Side-chain changes in a minibinder against tick MSS4

The starting design is a 63-residue minibinder that sits with two helices against its target, the guanine nucleotide exchange factor MSS4 from ticks (Ixodoidea). Every complex described here is a computer model, and every binding outcome is predicted from those models rather than measured.

Target sequence: MDTNKGAGERTVGNGDTTRETLVENGKNKVHIECKYCSSRILNAGMCQFVQTEYTLPALERDDSAQDPKDNVENVTDFWCVEDIYTFENIGFSNTVGKAKYLACADCDRGPVGWHSLETKKSFVALSRVRHL

Starting design: QNFGEEKIVEVAPKLVSEVLRKIRIYLSAHGLKEFTRLSPTTFLIPKEAAEILRNYGLAKIIN

Structure prediction before any mutation:
Amino acid sequence: MDTNKGAGERTVGNGDTTRETLVENGKNKVHIECKYCSSRILNAGMCQFVQTEYTLPALERDDSAQDPKDNVENVTDFWCVEDIYTFENIGFSNTVGKAKYLACADCDRGPVGWHSLETKKSFVALSRVRHL
Amino acid sequence: QNFGEEKIVEVAPKLVSEVLRKIRIYLSAHGLKEFTRLSPTTFLIPKEAAEILRNYGLAKIIN
């Protein structure tokens, strides 16, 4: 029942029940909030589930993080938003290469995802937000 | 080609919260820090932001 396309979009894989409980018709069936301050980031039905690999800076680290791998995280599961004005609340970093990082605009914590300057699409990591 | 021109938008009171959220998103996406609120329901903002709000049906440009 699953398909794997090589470009731009990936389907939800069979056997991942967490994704099935959060996704309906490819879209979020739940609201999305900041983990730290509960500010609403996206309402239910407003974004598309996608799988694509992207390396994000690790959330806050203060230990002896002398290994570069300890300062980044490879993330594969995202809520994709095609229009930044779909967000209820989001902030953007300065440009880093061809992207900007996303953060909660109310508490400034993040990055919760990334924004492509090439495609103008925004990607919010499922692992970095709360689902209601 | 730049964000120098500004417009005044008028917003129905019940839409002000949504308008403020979109203005903040615009400013953040463009590295801008502030806008001018002229009254509880009127705002002076970059022309592009004003056009976005108008296209969403959220505001009227009055200049």
């Amino acid at each position: 029942m699953d398909t794997n396309k090589g470009a731009g979009e990936r389907t939800v894989g069979n056997g991942d029940t967490t994704r099935e409980t959060l996704v309906e018709n490819g879209k979020n069936k739940v609201h999305i909030e900041c983990k730290y301050c509960s500010s609403r980031i996206l309402n239910a039905g407003m974004c598309q589930f996608v799988q694509t690999e992207y390396t994000l800076p690790a959330l806050e680290r203060d230990d002896s993080a002398q290994d570069p791998k300890d300062n980044v995280e490879n993330v594969t599961d995202f809520w994709c938003v095609e229009d930044i004005y779909t967000f209820e609340n989001i902030g953007f970093s300065n440009t880093v290469g061809k992207a900007k990082y996303l953060a909660c605009a109310d508490c400034d914590r993040g990055p919760v995802g990334w924004h492509s300057l090439e495609t103008k699409k925004s990607f919010v990591a499922l692992s970095r937000v709360r689902h209601l | 080609q730049n964000f120098g021109e500004e417009k005044i938008v008028e917003v129905a009171p019940k839409l002000v919260s949504e308008v403020l959220r979109k203005i903040r998103i615009y400013l953040s996406a463009h590295g801008l820090k502030e806008f001018t609120r002229l009254s509880p329901t009127t705002f002076l903002i970059p022309k592009e932001a004003a056009e976005i709000l108008r296209n969403y049906g959220l505001a009227k440009i009055i200049n």

The binder's first helix supplies most of the interface. Its I25 nestles among target I84, Y85, F87 and I90, while A29 rests against target F92. Binder R21 forms a salt bridge with target E88, and K22 and S28 hydrogen-bond to the target backbone at Y85 and F92, respectively. Target Y85 is also touched by K22 and Y26 from the first helix and by I52 and Y56 from the second, and Y56 adds a hydrogen bond to target D83. At the outset, this is the best design so far.

1. What happens when K22→F puts an aromatic ring in the binder's first helix? Prediction: The modelled interaction gets weaker, and the starting design stays. Lysine lays its carbon chain against target Y85 and gives a hydrogen bond to that residue's backbone. A phenylalanine side chain cannot donate such a bond, which may be the cost, but its placement in the model is too uncertain to confirm this.

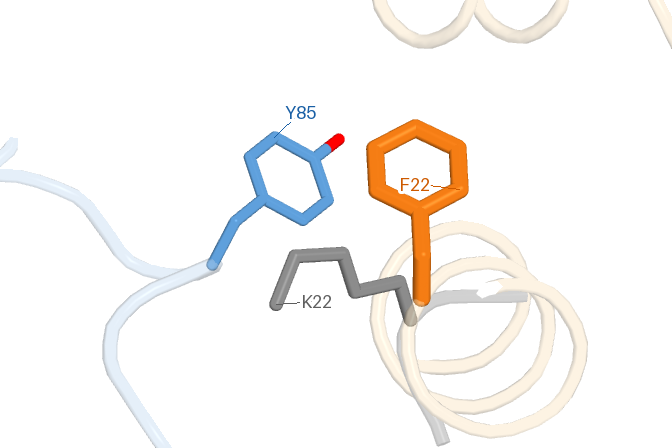
K22→F beside target Y85, with the old side chain in gray, the new one in orange and the target residue in blue. Here and below, any dashes link polar atoms that lie close in one sampled model; the text goes by what most predictions agree on, which may be fewer bonds.

2. How does the design fare with A29→F, farther along the same helix? Prediction: The modelled interface improves greatly, and this becomes the best design so far. Alanine touches only target F92. Phenylalanine reaches target I84, F92, K100 and H115, and its backbone hydrogen-bonds to K100. Binder I25 loses its contact with target I90, but filling a largely nonpolar recess that a methyl group leaves open appears to outweigh that. F29 is carried forward.

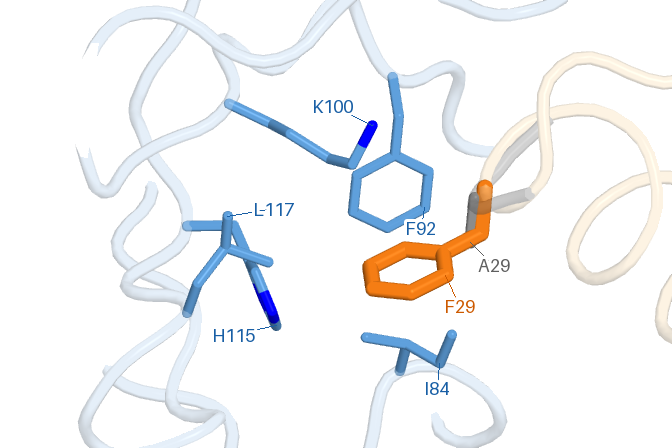
A29→F with target I84, F92, K100, H115 and L117.

3. What follows from combining K22→N with F29→W? Prediction: This design is far inferior by the score to the best design so far. The shorter asparagine still touches target Y85 but lacks lysine's hydrogen bond to its backbone. Tryptophan keeps the neighbours of F29 and adds target L117, yet the backbone hydrogen bond to target K100 disappears. Either lost bond could matter, and the blame cannot be divided between the two mutations.

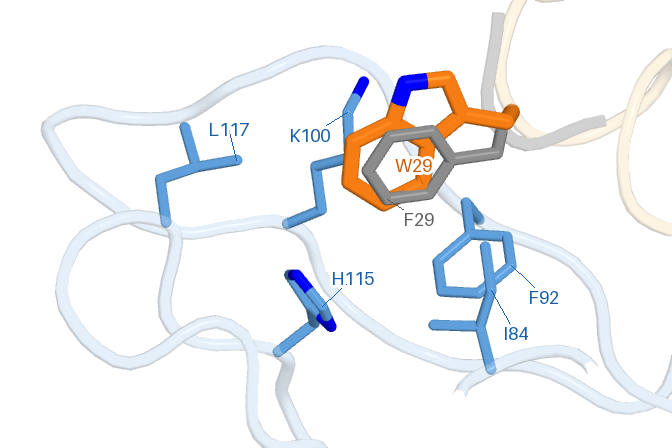
F29→W among target I84, F92, K100, H115 and L117.

4. What is the effect of K22→R in the first helix together with I52→V in the second? Prediction: The modelled interface deteriorates, so neither is kept. Both new side chains touch target Y85, but arginine does not reproduce lysine's backbone hydrogen bond. Binder R21 trades its salt bridge with target E88 for bonds to the backbone of Y85 and F87, and binder Y56 comes away from Y85. Even chemically similar replacements can apparently unsettle their neighbours, though neither is tested alone.

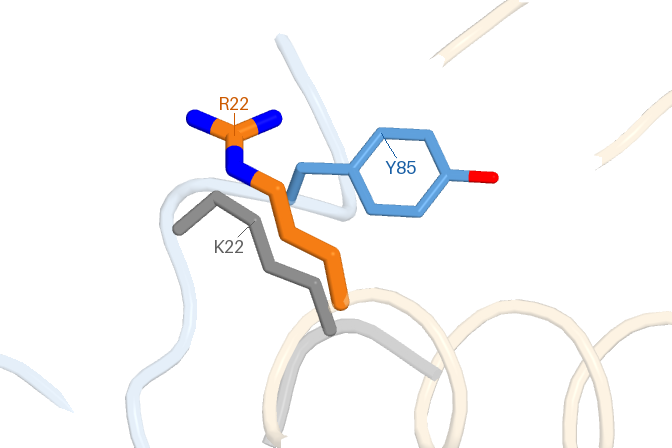
K22→R next to target Y85.

5. Does Y56→F, which removes a hydroxyl from the binder's second helix, change anything? Prediction: The modelled interaction stays about the same, and Y56 is retained. The ring still lies against target Y85, while the hydrogen bond to target D83 is gone. That bond seems to add little, perhaps because water can satisfy both partners about as well as they satisfy each other.

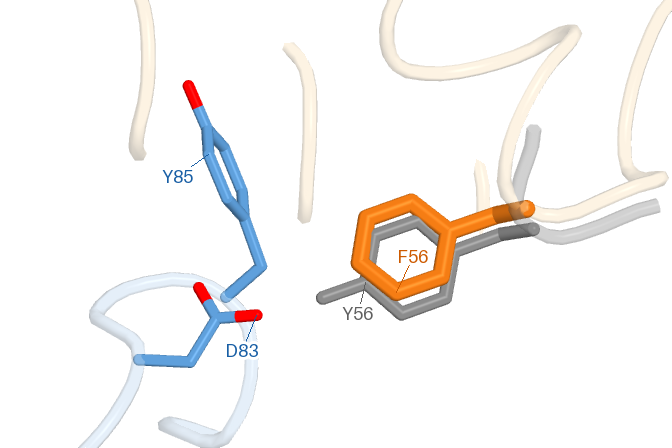
Y56→F with target D83 and Y85.

6. How does a design carrying both F29→L and Y56→K compare? Prediction: It is inferior by the score and is set aside. Leucine touches target I84, F92 and K100, but gives up the contact with H115 and the backbone bond to K100. Lysine stays against target Y85 and makes a salt bridge with D83, and binder I25 regains target I90. The lost contacts point toward position 29, although this pair alone cannot establish the cause.

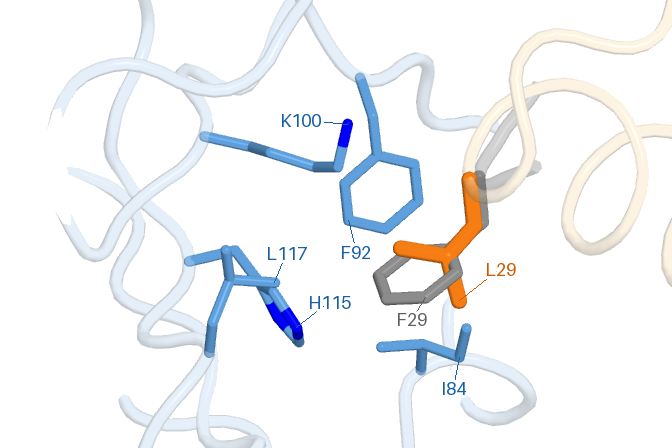
F29→L with target I84, F92, K100, H115 and L117.

7. What does F29→L do by itself? Prediction: The modelled interaction gets weaker, and F29 stays. Leucine again misses target H115 and the backbone bond to target K100, so this mutation could account for the previous result without help from Y56→K. Being hydrophobic is apparently not enough here, and a flat ring with longer reach seems to fill the recess better.

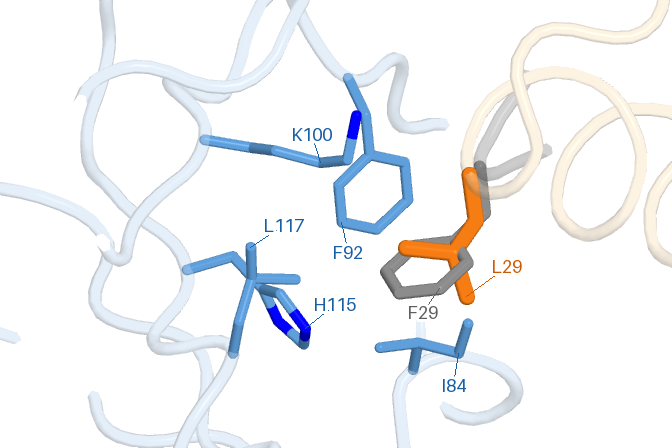
F29→L shown against target I84, F92, K100, H115 and L117.

8. Where does K22→A leave the design? Prediction: The modelled interface deteriorates, and lysine is kept. Alanine still touches target Y85 but has no group to bond with its backbone. Binder R21 picks up hydrogen bonds to the target backbone at Y85 and F87 without making good the loss. No replacement at position 22 has shown lysine's bond, which supports the inference that a long chain ending in an amine suits this spot.

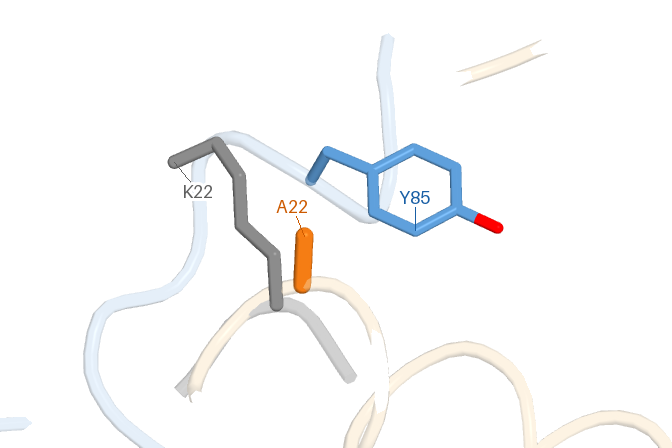
K22→A beside target Y85.

9. What comes of I25→M, in the middle of the binder's contact face? Prediction: The modelled interaction gets much weaker, so the mutation is dropped. Isoleucine presses on target I84, Y85 and F87, whereas methionine keeps only F87 of these and reaches I90. Binder R21 also stops lying against target E88 and gains a bond to its backbone. A flexible, unbranched chain probably cannot reproduce the snug fit of isoleucine against I84 and Y85.

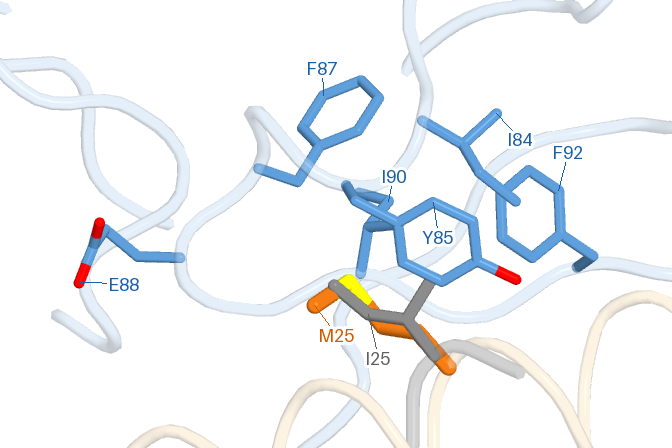
I25→M among target I84, Y85, F87, E88, I90 and F92.

10. How does the binder respond to I25→Y paired with I52→N? Prediction: By the score, the design is far inferior, and both isoleucines stay. I25 normally meets target I84, Y85 and F87, and I52 meets Y85. Neither replacement can be placed reliably, so there are no new contacts to interpret. Extra bulk at position 25 and a polar amide at position 52 are both plausible causes.

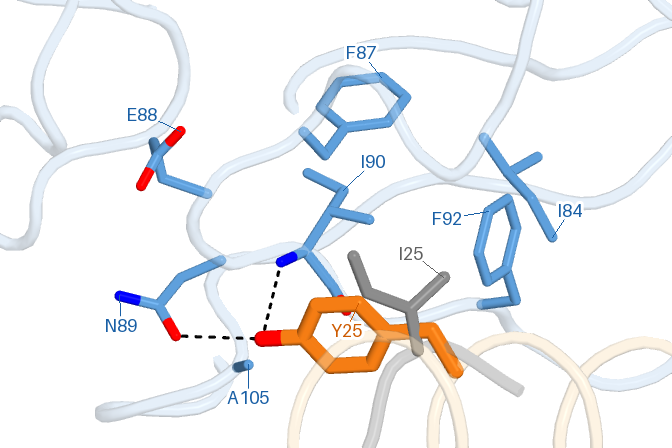
I25→Y with target I84, F87, E88, N89, I90, F92 and A105.

11. What does G4→F do in a loop near the start of the binder chain? Prediction: The modelled interface is essentially unchanged, and G4 remains. Neither glycine nor phenylalanine makes lasting contact with the target here. A large hydrophobic side chain presumably helps an interface only when there is a target surface for it to cover.

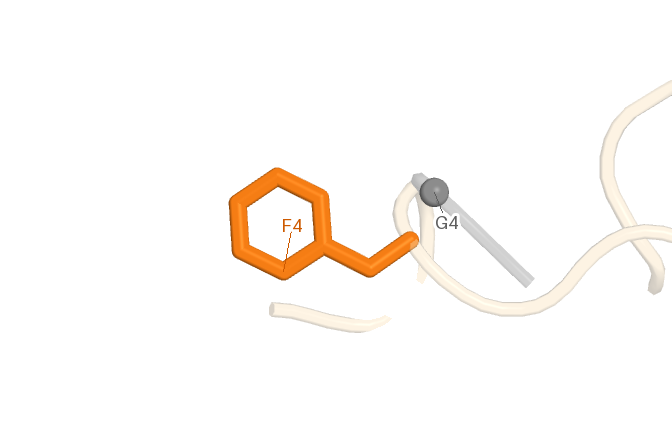
G4→F, with no target residue near enough to be drawn.

12. What is the result of Y56→T? Prediction: The modelled interface deteriorates sharply, and the mutation is discarded. The short threonine holds on to neither target D83 nor Y85, and binder K22 loses its hydrogen bond to the Y85 backbone as well. Since phenylalanine is tolerated, the likely requirement at position 56 is enough length to lie against Y85, which may also steady the arrangement around K22.

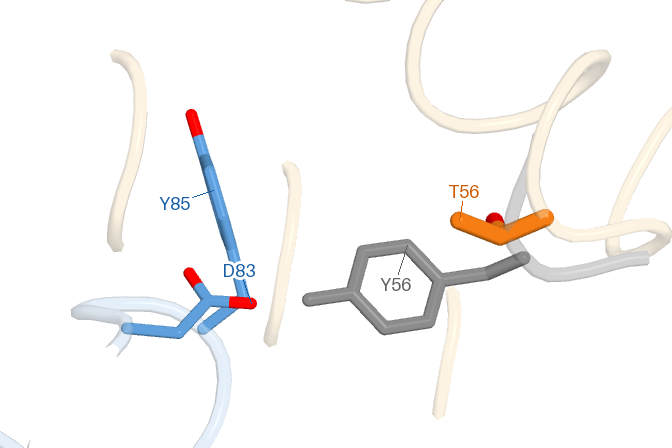
Y56→T near target D83 and Y85.

13. How does I25→Y fare with I52 left in place? Prediction: The modelled interaction gets far weaker, so I25 is retained. The model gives no dependable position for tyrosine, leaving no contacts to compare with those of isoleucine on target I84, Y85 and F87. This mutation is enough for a large loss without I52→N. Taken with the methionine result, it suggests a site that selects for a compact, branched shape.

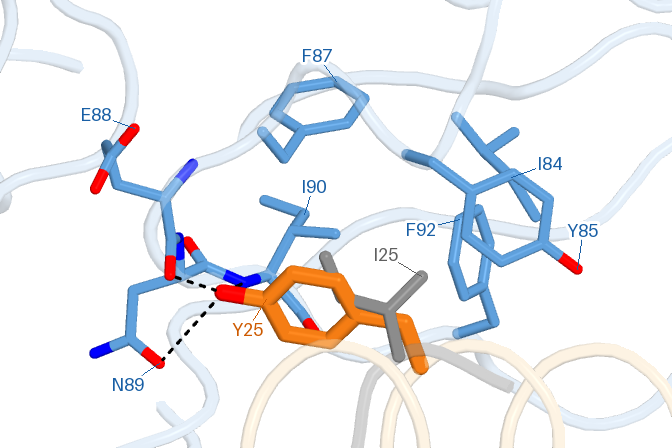
I25→Y with target I84, Y85, F87, E88, N89, I90 and F92.

14. What happens when S28→R places a long, charged side chain on the first helix? Prediction: The design is about level with the best design so far, and S28 stays. Serine's hydrogen bond to the backbone of target F92 gives way to bonds with target N89 and the I90 backbone, plus contact with A105. Binder R21 also gains bonds to the target backbone at Y85 and F87. The added contacts may be offset by the cost of immobilising arginine and stripping away its water.

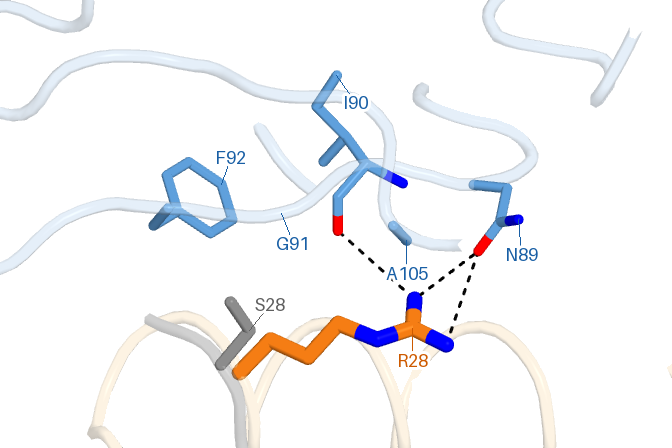
S28→R alongside target N89, I90, G91, F92 and A105.

15. What do R24→A and F29→Y do together? Prediction: The modelled interaction holds roughly steady, and neither is carried forward. Binder R24 only grazes target N89, and alanine makes no lasting contact. Tyrosine keeps the ring contacts with target I84, F92, K100 and H115, with a hydrogen bond to H115 in place of the backbone bond to K100. Binder R21 adds a bond to the backbone of target E88. Both mutations look tolerable, although opposing effects could be cancelling.

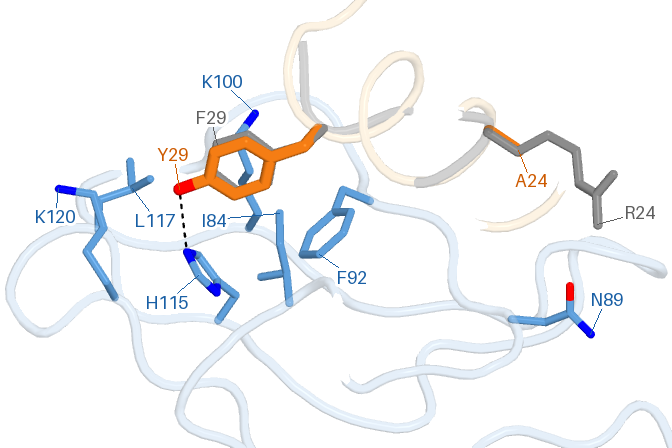
F29→Y and R24→A with target I84, N89, F92, K100, H115, L117 and K120.

16. Does Y26→F, which removes a hydroxyl from the first helix, make a difference? Prediction: The modelled interaction gets stronger, making this the best design so far, with F26 joining F29. Both rings rest against target Y85, so the contacts do not explain the gain. One possibility is that the tyrosine hydroxyl is partly buried without a good partner, a cost that phenylalanine avoids.

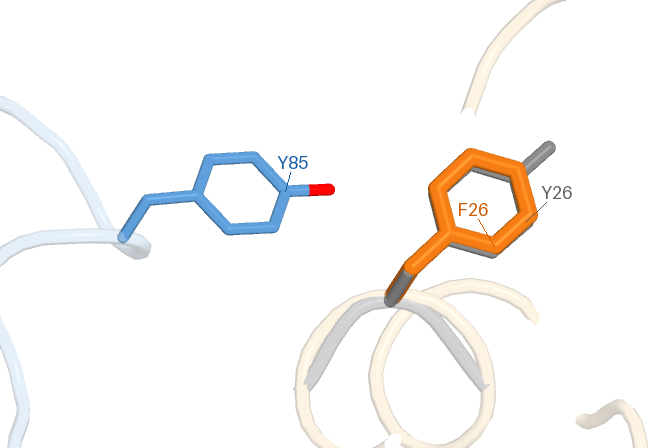
Y26→F beside target Y85.

17. What follows from E6→K in the binder's first strand together with Y56→K in its second helix? Prediction: This design is superior by the score, and both mutations are kept. K56 lies against target Y85 as tyrosine does, and replaces the hydrogen bond to target D83 with a salt bridge. Position 6 makes no lasting target contact before or after. The salt bridge is an appealing explanation, but the charge reversal at position 6 could affect the fold or longer-range electrostatics, and neither mutation is tested alone.

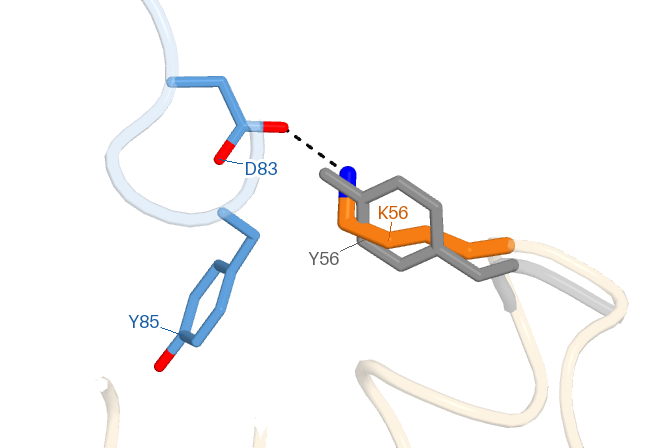
Y56→K with target D83 and Y85.

The best design overall carries E6→K, Y26→F, A29→F and Y56→K, and it is far superior to the start by the score. Its interface is modelled with confidence and also shows a salt bridge between binder R24 and target D106.

Final design: QNFGEKKIVEVAPKLVSEVLRKIRIFLSFHGLKEFTRLSPTTFLIPKEAAEILRNKGLAKIIN

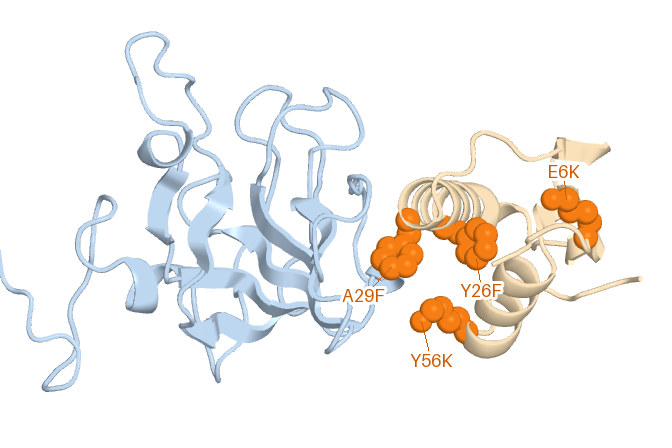
The whole final complex, with the target in pale blue, the binder in pale orange and the side chains that differ from the start as orange spheres.

The predictions favor a binder that covers two neighbouring patches of MSS4, one around Y85 and the other lined by I84, F92, K100 and H115. Binder position 29 serves the second patch best with a single aromatic ring: phenylalanine, or probably tyrosine. Alanine and leucine do less well, and tryptophan appears only in a much poorer double mutant. Between the patches, position 25 favors isoleucine, with methionine and tyrosine both strongly disfavored.

Around target Y85, the predictions favor lysine at binder position 22 for its bond to the target backbone, and phenylalanine over tyrosine at position 26. Position 56 calls for a side chain long enough to reach Y85, either an aromatic ring or a lysine that can also pair with target D83, and the short threonine is one to avoid. Isoleucine is the safest choice at position 52, though its replacements appear only alongside other mutations. The models show no clear reward for extra polar contacts from position 28 or for hydrophobic bulk in a loop away from the target.